Engineer: The target is peptidyl-prolyl cis-trans isomerase; the sequence may be one domain of it.
Target: MCCEILGYVRLNTTHGQINLELHCDITPKTCENFIILCKKGYYNGTQFHRSIRHFMIQGGDPTGKGTGGESAWTDAFEDEIRPNLHHEGRGVLSMANSGPATNKSQFFITYRSCKHLDGKHTIFGKNL
Starting antibody, heavy-chain and light-chain variable domains: VH: QVQLQQSGADLVRPGASVKLSCTASGFTFTSHYMHWVKQRPEQGLEWIGRIYPGSGKTKYAPKFQDKATLTADTSSNTAYLQLSSLTSEDTAVYYCGRGNSRKSWGQGTTLTVSS VL: DIVMTQSQKLMSTSVGDRVSITCKASQIVDGIVAWYQQKPGQSPKPLIYLASRRFTGVPDRFTGSGSGTDFTLTINNVQSDDLADYFCLQALKDPETFGAGTKLELK

Modelled complex:
């Protein structure tokens, strides 16, 4: 994939464009991390390495194996959980993690409601 | 703690090849770019390129595209810089560096190319 | 290639002074700039990333600033331990490029 910053973020993928509105005022550290990684070309050539039909698509791992990624902050960073943001419906942009405060570069976009992820993953944007 | 241990100083003849190593510990080797940098007293620091160890994906500065080959061995957590067709211009200190911001650097390897 | 120009090759200062080391990019680099300190016989030591953020363990007297093409490393209350070479790096576009360095010495 390849990122462009246009007042929103456009992911140019082999399967088309994904346009993302970021919740910059609500989850500022997570959004800034994503924007910086896009600007650096960190996501260029990365895959959506995990796709679960009728659930979500996950990417942002330079290894392509689900084990990699760096944050813009040099270290894993804290969750930004907001009580008014839910994994409701298709097109929710959220951070993948391996437990509390393990955010780095990996993210997912929902295909359907995933409310079991509420309170566990930072929601930081939506597909337009 | 993060450590990058580089191979020892090397003296080689012009026209030969050399393979410099950088062994990583204290972090997940496959989750970070490994960068290589050349330093000469008069020329300063020059970025050679980077590798993603888990994928083997590389990027090279154009200046080094025909000189350097970056590889990684995930079983030994070791990144390698191979330099070919050595000349006196390749005499330098070579560093490896970890990550987007080079938070960690190896101690450097001095390469001397002399007849 | 983006050229990072450090116009001062050598700067003389005194302990306790405030020193500003500049770095100018030949094109916009969006604040993806780092600063490194290097002493003779040592590897570069990271000071600043993303133009203004200090790495862990870097004293507060080191501050980074700037945006677009113009970046500055400021050392407040210079100590004798701060005498070293200082390099900027842009990491926005490949090939990543370093400034030629600025040597800081005592008067």
């Amino acid at each position: 994939m390849c990122c462009e910053i246009l007042g929103y973020v456009r992911l140019n993928t082999t399967h088309g464009q994904i346009n993302l509105e970021l919740h910059c005022d609500i989850t500022p550290k997570t959004c800034e991390n994503f924007i910086i990684l896009c600007k650096k070309g960190y996501y260029n050539g990365t895959q959506f390495h995990r796709s679960i039909r009728h659930f979500m698509i996950q990417g942002g791992d330079p290894t392509g194996k689900g084990t990699g990624g760096e944050s813009a902050w040099t270290d894993a960073f804290e969750d930004e959980i907001r009580p008014n943001l839910h994994h409701e419906g298709r097109g929710v942009l959220s951070m993948a993690n391996s437990g509390p405060a393990t955010n780095k570069s990996q993210f997912f976009i929902t295909y359907r409601s995933c409310k079991h992820l509420d309170g566990k993953h930072t929601i930081f944007g939506k597909n337009l | 703690q993060v450590q990058l241990q580089q191979s020892g100083a090397d003296l080689v003849r012009p026209g030969a090849s050399v393979k410099l190593s950088c062994t990583a510990s204290g972090f997940t080797f496959t989750s970070h770019y490994m960068h290589w940098v050349k330093q000469r007293p008069e020329q300063g620091l020059e970025w050679i390129g980077r590798i993603y160890p888990g994928s083997g994906k590389t990027k090279y500065a154009p200046k080094f595209q025909d000189k350097a080959t970056l590889t990684a061995d995930t079983s030994s957590n070791t990144a390698y810089l191979q330099l070919s067709s050595l000349t006196s211009e390749d005499t330098a200190v070579y560093y490896c560096g970890r990550g987007n911001s080079r938070k960690s650097w190896g101690q450097g390897t001095t390469l001397t190319v002399s007849s | 290639d983006i050229v990072m120009t450090q116009s001062q090759k050598l700067m003389s200062t005194s302990v306790g002074d405030r020193v500003s080391i500049t770095c100018k990019a030949s094109q916009i680099v969006d604040g993806i700039v780092a600063w490194y300190q290097q002493k003779p016989g040592q590897s570069p030591k990271p000071l600043i990333y993303l133009a203004s953020r200090r790495f862990t363990g870097v004293p507060d007297r080191f501050t980074g600033s700037g945006s677009g093409t113009d970046f500055t490393l400021t050392i407040n209350n210079v100590q004798s331990d701060d005498l070293a070479d200082y390099f900027c790096l842009q990491a926005l576009k490949d090939p990543e490029t370093f400034g030629a360095g600025t040597k800081l010495e005592l008067k």
The structures are computed, and every verdict on binding comes from a predicted interface score, not a measurement.

Engineer: Take the first variant: light-chain Asp30→Glu with light-chain Leu92→Gln. What do the old residues do?

Analyst: Counting residues straight along each chain, Asp30 in CDR-L1 only grazes target Lys39, while Leu92 in CDR-L3 packs against it. The variant is expected to be a weaker binder, so the start remains the running best. Neither new side chain is placed reliably enough to read its contacts. Polar glutamine may suit the packing on Lys39 less well than leucine, but the pair leaves the blame unassigned.

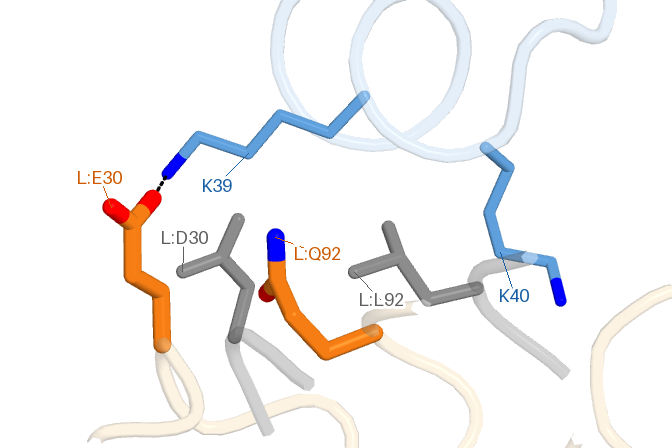
Light-chain Asp30→Glu and Leu92→Gln near target Lys39 and Lys40, with old side chains gray, new ones orange and target residues blue. These views use one predicted model apiece and draw its polar contacts as dashes; only those that persist from model to model count as bonds in the text.

Engineer: What if Leu92 is changed alone, light-chain Leu92→Trp?

Analyst: The residue at stake is the same leucine on target Lys39, now exchanged for a large aromatic. Predicted affinity is lower, and the start stays in place. The model gives no dependable position for the tryptophan. Since this side chain is apolar, polarity cannot be the whole story at 92; size may matter too.

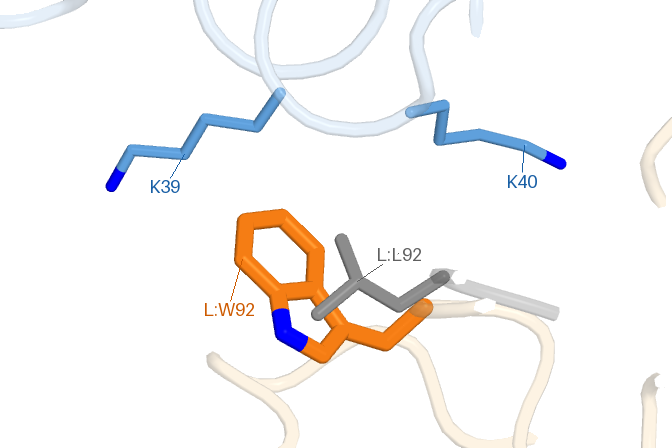
Light-chain Leu92→Trp, with target Lys39 and Lys40.

Engineer: Next, heavy-chain Asn100→Arg together with light-chain Leu50→Lys.

Analyst: Asn100, in CDR-H3, packs on target Lys40, Tyr42 and Glu70, and its backbone hydrogen-bonds to Glu70. Leu50, in CDR-L2, packs on target Ile36 and Trp73. This variant is inferior by the score and is not kept. Its binding pose is too uncertain to interpret. Both mutations add positive charge to a binder facing Lys39 and Lys40, so repulsion is a plausible cause, though the two effects cannot be separated.

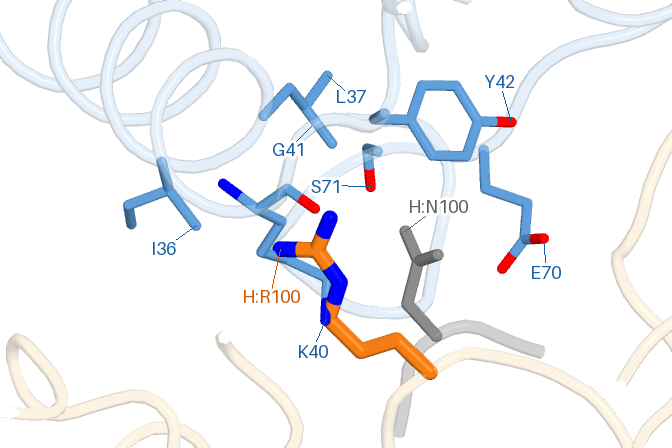
Heavy-chain Asn100→Arg laid onto the earlier design's pose, with target Ile36, Leu37, Lys40, Gly41, Tyr42, Glu70 and Ser71.

Engineer: And heavy-chain Asn100→Gln by itself? That keeps the amide but lengthens the side chain.

Analyst: It starts from the same asparagine contacts with Lys40, Tyr42 and Glu70. By the score this variant is far superior, and it becomes the running best. Gln100 still packs on target Tyr42 and keeps the backbone hydrogen bond to Glu70. It also hydrogen-bonds to Lys40, and its side chain does so to the backbone of Ser71. The extra length probably lets a neutral, polar group reach partners that asparagine does not.

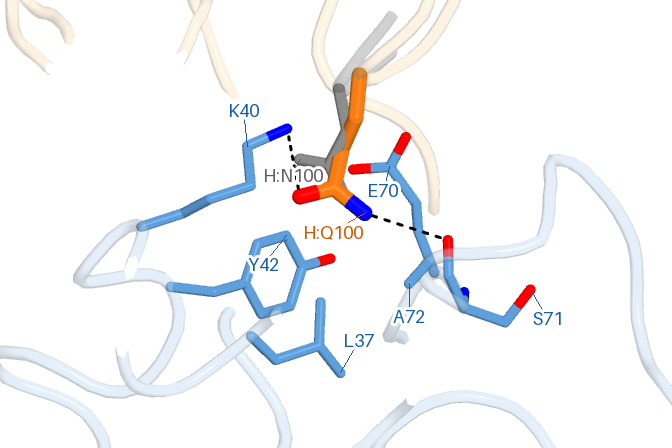
Heavy-chain Asn100→Gln, with target Leu37, Lys40, Tyr42, Glu70, Ser71 and Ala72.

Engineer: With Gln100 in place, consider light-chain Leu50→Phe.

Analyst: Leu50 sits on target Ile36 and Trp73. The phenylalanine variant is expected to be a weaker binder, so Leu50 stays. Phe50 does pack on Ile36, Trp73 and also Ala72. Elsewhere, heavy-chain Arg98 gains a salt bridge with Asp75, His32 packs on Thr74 and Gln100 packs on Glu70. But Gln100 loses its bond to the Ser71 backbone, and light-chain Tyr49 loses both its hydrogen bond to the Trp73 backbone and its packing on Thr74. The larger ring may disturb its neighbors more than its own contacts repay.

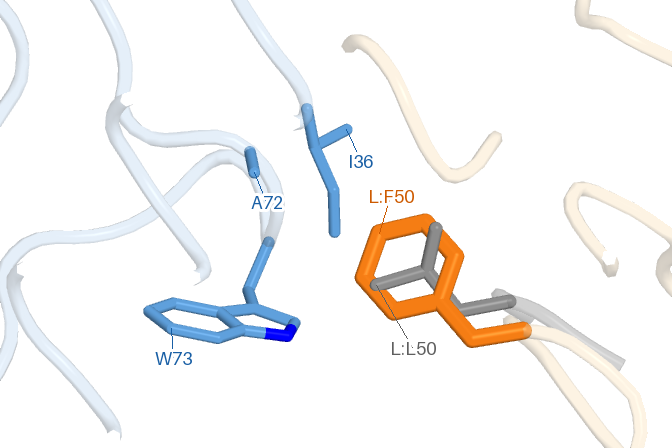
Light-chain Leu50→Phe, with target Ile36, Ala72 and Trp73.

Engineer: How about light-chain Phe55→His plus light-chain Leu92→Phe?

Analyst: Phe55, in CDR-L2, packs on target Thr74; Leu92 is again the residue on Lys39. Predicted affinity is much lower, and the running best is unchanged. No trustworthy contacts can be read for either replacement. Histidine is more polar than phenylalanine, which may weaken the contact at Thr74, but the change at 92 could be equally responsible.

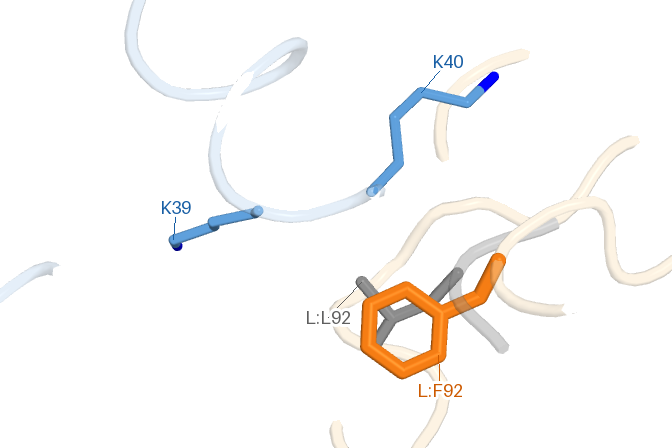
Light-chain Leu92→Phe, with target Lys39 and Lys40.

Engineer: Back to CDR-H3: heavy-chain Gln100→Lys, alone.

Analyst: Gln100 is the residue that hydrogen-bonds to Lys40 and the Ser71 backbone, packs on Tyr42 and uses its own backbone to bond Glu70. The lysine variant is far inferior by the score; Gln100 is retained. The prediction does not settle on a clear placement. Here the charge change is isolated, and a positive side chain beside target Lys40 is likely to be repelled.

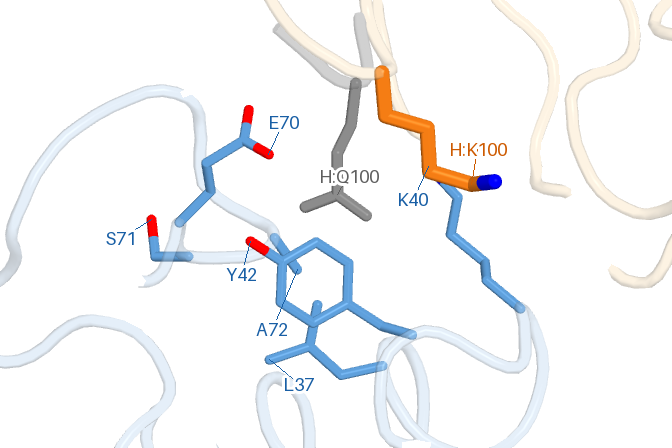
Heavy-chain Gln100→Lys laid onto the earlier design's pose, with target Leu37, Lys40, Tyr42, Glu70, Ser71 and Ala72.

Engineer: Now heavy-chain Ser31→Leu and heavy-chain Arg98→Leu together.

Analyst: In the running best, the Ser31 side chain in CDR-H1 hydrogen-bonds to the backbone of target Thr67. Arg98, in CDR-H3, has no lasting target contact. The double variant is expected to be a much weaker binder and is dropped. Its contacts are unresolved. Leucine is bulkier than serine and may crowd the surface near Thr67, but the pair cannot show which mutation does the harm.

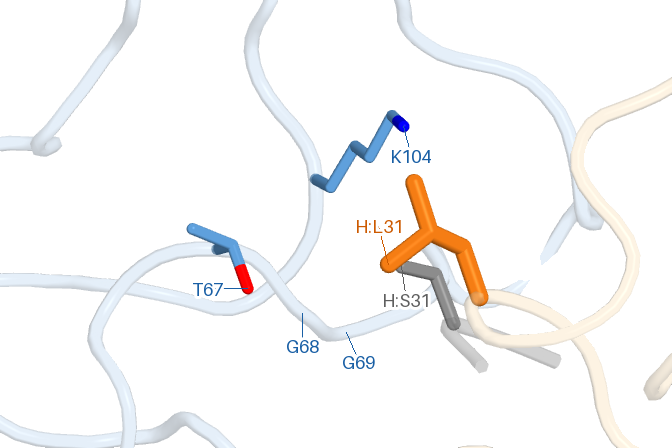
Heavy-chain Ser31→Leu, with target Thr67, Gly68, Gly69 and Lys104.

Engineer: Heavy-chain Gly99→Lys would put a positive charge near target Glu70. What happens?

Analyst: Gly99, next to Gln100, makes only a marginal contact with Glu70. Predicted affinity falls sharply, and the glycine stays. There is no well-defined pose to show whether Lys99 meets Glu70, so the contacts do not explain the drop. A long side chain where there was none may simply be too bulky.

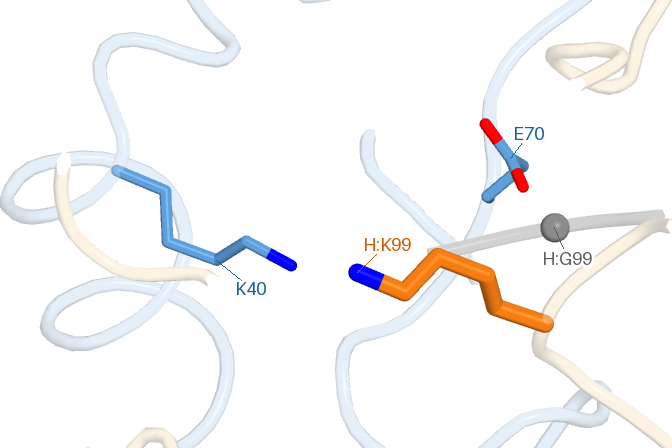
Heavy-chain Gly99→Lys laid onto the earlier design's pose, with target Lys40 and Glu70.

Engineer: Try the other charge at another glycine: heavy-chain Gly54→Glu.

Analyst: Gly54, in CDR-H2, lies at the fringe of target Thr63 and Lys65. This variant is inferior by the score, so Gly54 remains. Glu54 does pack on both residues. Meanwhile Ser31 loses its bond to the Thr67 backbone, and light-chain Tyr49 loses its bond to the Trp73 backbone and its packing on Thr74. The local gain apparently does not compensate, though the contacts do not show how the changes are linked.

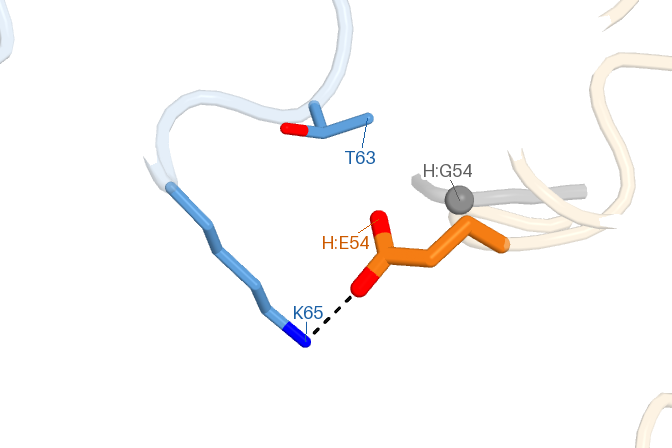
Heavy-chain Gly54→Glu, with target Thr63 and Lys65.

Engineer: Does that Ser31 hydrogen bond matter much? Consider heavy-chain Ser31→Ala alone.

Analyst: The mutation removes the side-chain group that bonds to the Thr67 backbone. Predicted affinity is about the same, and the running best keeps Ser31. Ala31 lies loosely beside target Thr67, Gly68, Gly69 and Glu70. The hydrogen bond therefore seems to contribute little, and its loss alone is an unlikely explanation for the earlier leucine pair.

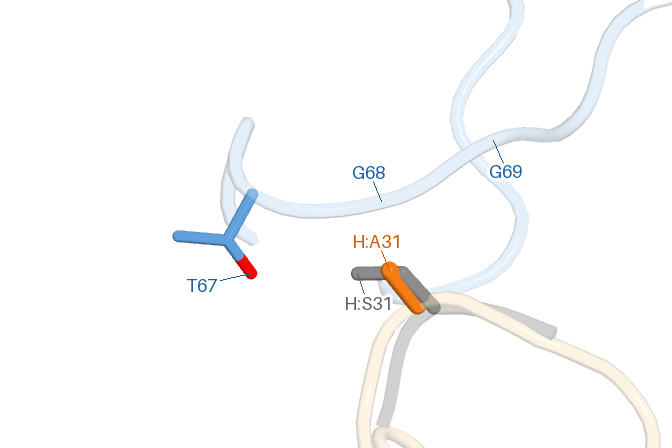
Heavy-chain Ser31→Ala, with target Thr67, Gly68 and Gly69.

Engineer: In CDR-L2, what about light-chain Arg53→Leu with light-chain Phe55→Gln?

Analyst: Arg53 forms a salt bridge with target Glu32 and packs on Trp73, while Phe55 packs on Thr74. The variant is expected to be a far weaker binder and is not carried forward. Neither replacement has a confident position. Leucine cannot pair with Glu32's charge, and glutamine gives up an aromatic surface; either loss, or both, could contribute.

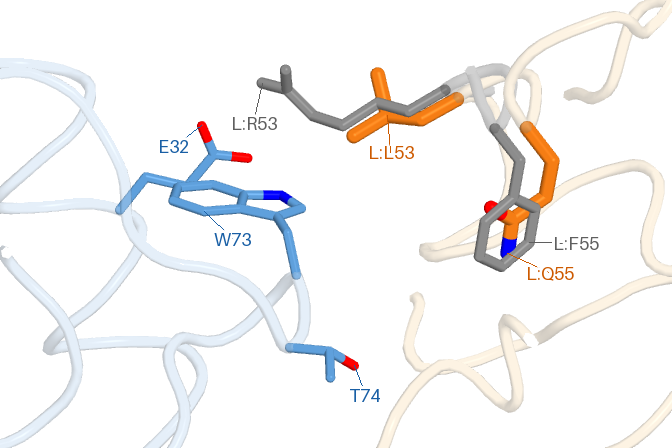
Light-chain Arg53→Leu and Phe55→Gln, with target Glu32, Trp73 and Thr74.

Engineer: Then heavy-chain Ser101→Trp and heavy-chain Lys103→Glu, both in CDR-H3.

Analyst: Ser101 hardly meets target Thr74, whereas Lys103 has a salt bridge with Asp75. The double variant is superior by the score and becomes the new running best. Trp101's side chain hydrogen-bonds to the backbone of Ala72, while Glu103 is only loosely near Thr74. The backbone of light-chain Ala91 gains a bond to Lys40, but Gln100 loses its own bond to Lys40 and Tyr49 its bond to the Trp73 backbone. Trp101's larger surface may help, yet the gain belongs to the pair until the mutations are separated.

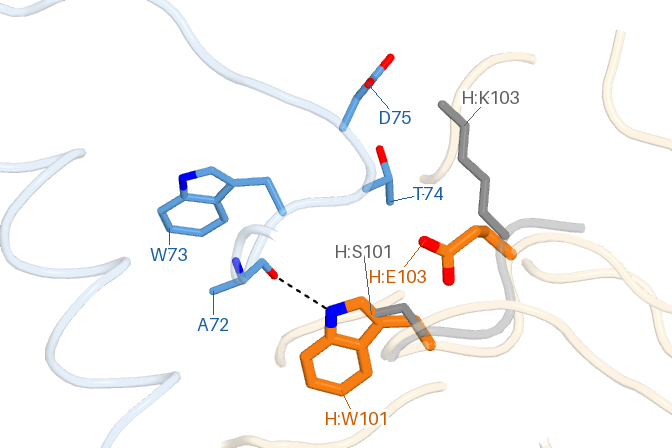
Heavy-chain Ser101→Trp and Lys103→Glu, with target Ala72, Trp73, Thr74 and Asp75.

Engineer: On that new background, take light-chain Tyr49→Ile and light-chain Leu50→Tyr.

Analyst: Tyr49, a framework residue, packs on target Trp73 and Thr74; Leu50 packs on Ile36 and Trp73. Predicted affinity is lower, so both originals stay. Ile49 only skims Trp73. Tyr50 keeps Ile36 and hydrogen-bonds to Lys39, but no longer packs on Trp73. Phe55 also loses Thr74, despite new heavy-chain contacts: His32 to Glu70, Arg98 to Asp75 and the Gln100 backbone to Thr74. Weaker packing around Trp73 is a reasonable explanation for the pair.

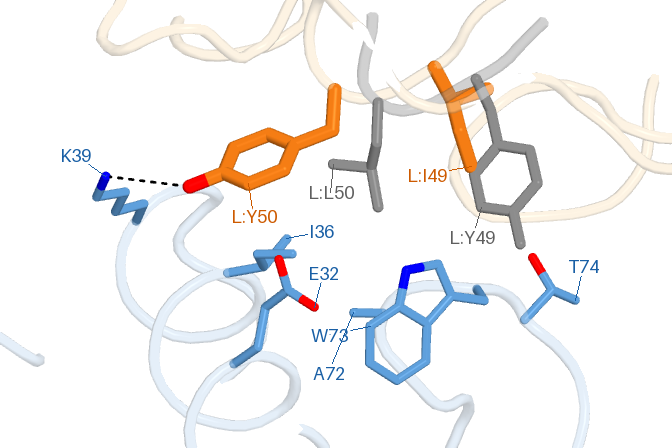
Light-chain Tyr49→Ile and Leu50→Tyr, with target Glu32, Ile36, Lys39, Ala72, Trp73 and Thr74.

Engineer: Does light-chain Leu92→Trp behave differently now that CDR-H3 has changed?

Analyst: Leu92 still packs on target Lys39 in this background. The tryptophan variant is far inferior by the score, and leucine is kept. Trp92 packs on Lys39 as well, so the listed contacts do not explain the fall. Excess bulk remains a possibility.

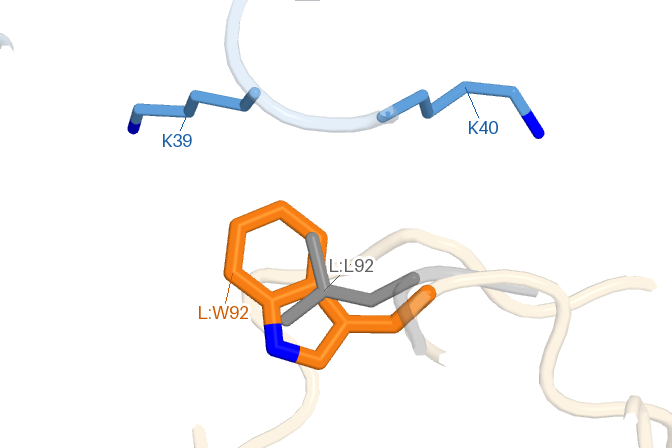
Light-chain Leu92→Trp, with target Lys39 and Lys40.

Engineer: Which design stands at the end, and what does it carry?

Analyst: The overall best combines heavy-chain Asn100→Gln, Ser101→Trp and Lys103→Glu. It is expected to be a far stronger binder than the start, with moderate confidence in its modelled interface.
Final antibody, heavy-chain and light-chain variable domains: VH: QVQLQQSGADLVRPGASVKLSCTASGFTFTSHYMHWVKQRPEQGLEWIGRIYPGSGKTKYAPKFQDKATLTADTSSNTAYLQLSSLTSEDTAVYYCGRGQWRESWGQGTTLTVSS VL: DIVMTQSQKLMSTSVGDRVSITCKASQIVDGIVAWYQQKPGQSPKPLIYLASRRFTGVPDRFTGSGSGTDFTLTINNVQSDDLADYFCLQALKDPETFGAGTKLELK

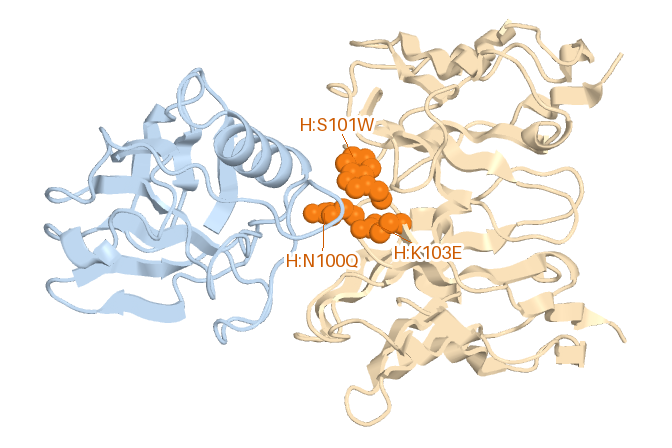
The whole final complex, with the target pale blue, the binder pale orange and the side chains that differ from the start as orange spheres.

Engineer: So what does this target want from a binder?

Analyst: The predictions favor a neutral, polar side chain with glutamine's reach at heavy-chain 100, near target Lys40, Tyr42, Glu70 and Ser71. Positive charge there is best avoided: lysine alone does badly, and arginine fails in a pair. Nearby, Trp101 with Glu103 is favored as a pair, without separate credit.

On the light chain, they favor leucine at 92 against Lys39: tryptophan does worse in both backgrounds, and glutamine and phenylalanine fail in pairs. Leucine also suits position 50, against Ile36 and Trp73; phenylalanine alone is worse, as are the pairs containing lysine or tyrosine. Keeping aromatic Tyr49 and Phe55 near Trp73 and Thr74, and positive Arg53 opposite Glu32, is sensible, but those lessons rest on paired mutations.

Heavy-chain 31 tolerates alanine, so its hydrogen bond looks dispensable. Glycine is favored at 54 and 99 over the charged side chains tried. Across the site, a new contact is no guarantee of stronger predicted binding if it comes at the expense of the surrounding fit.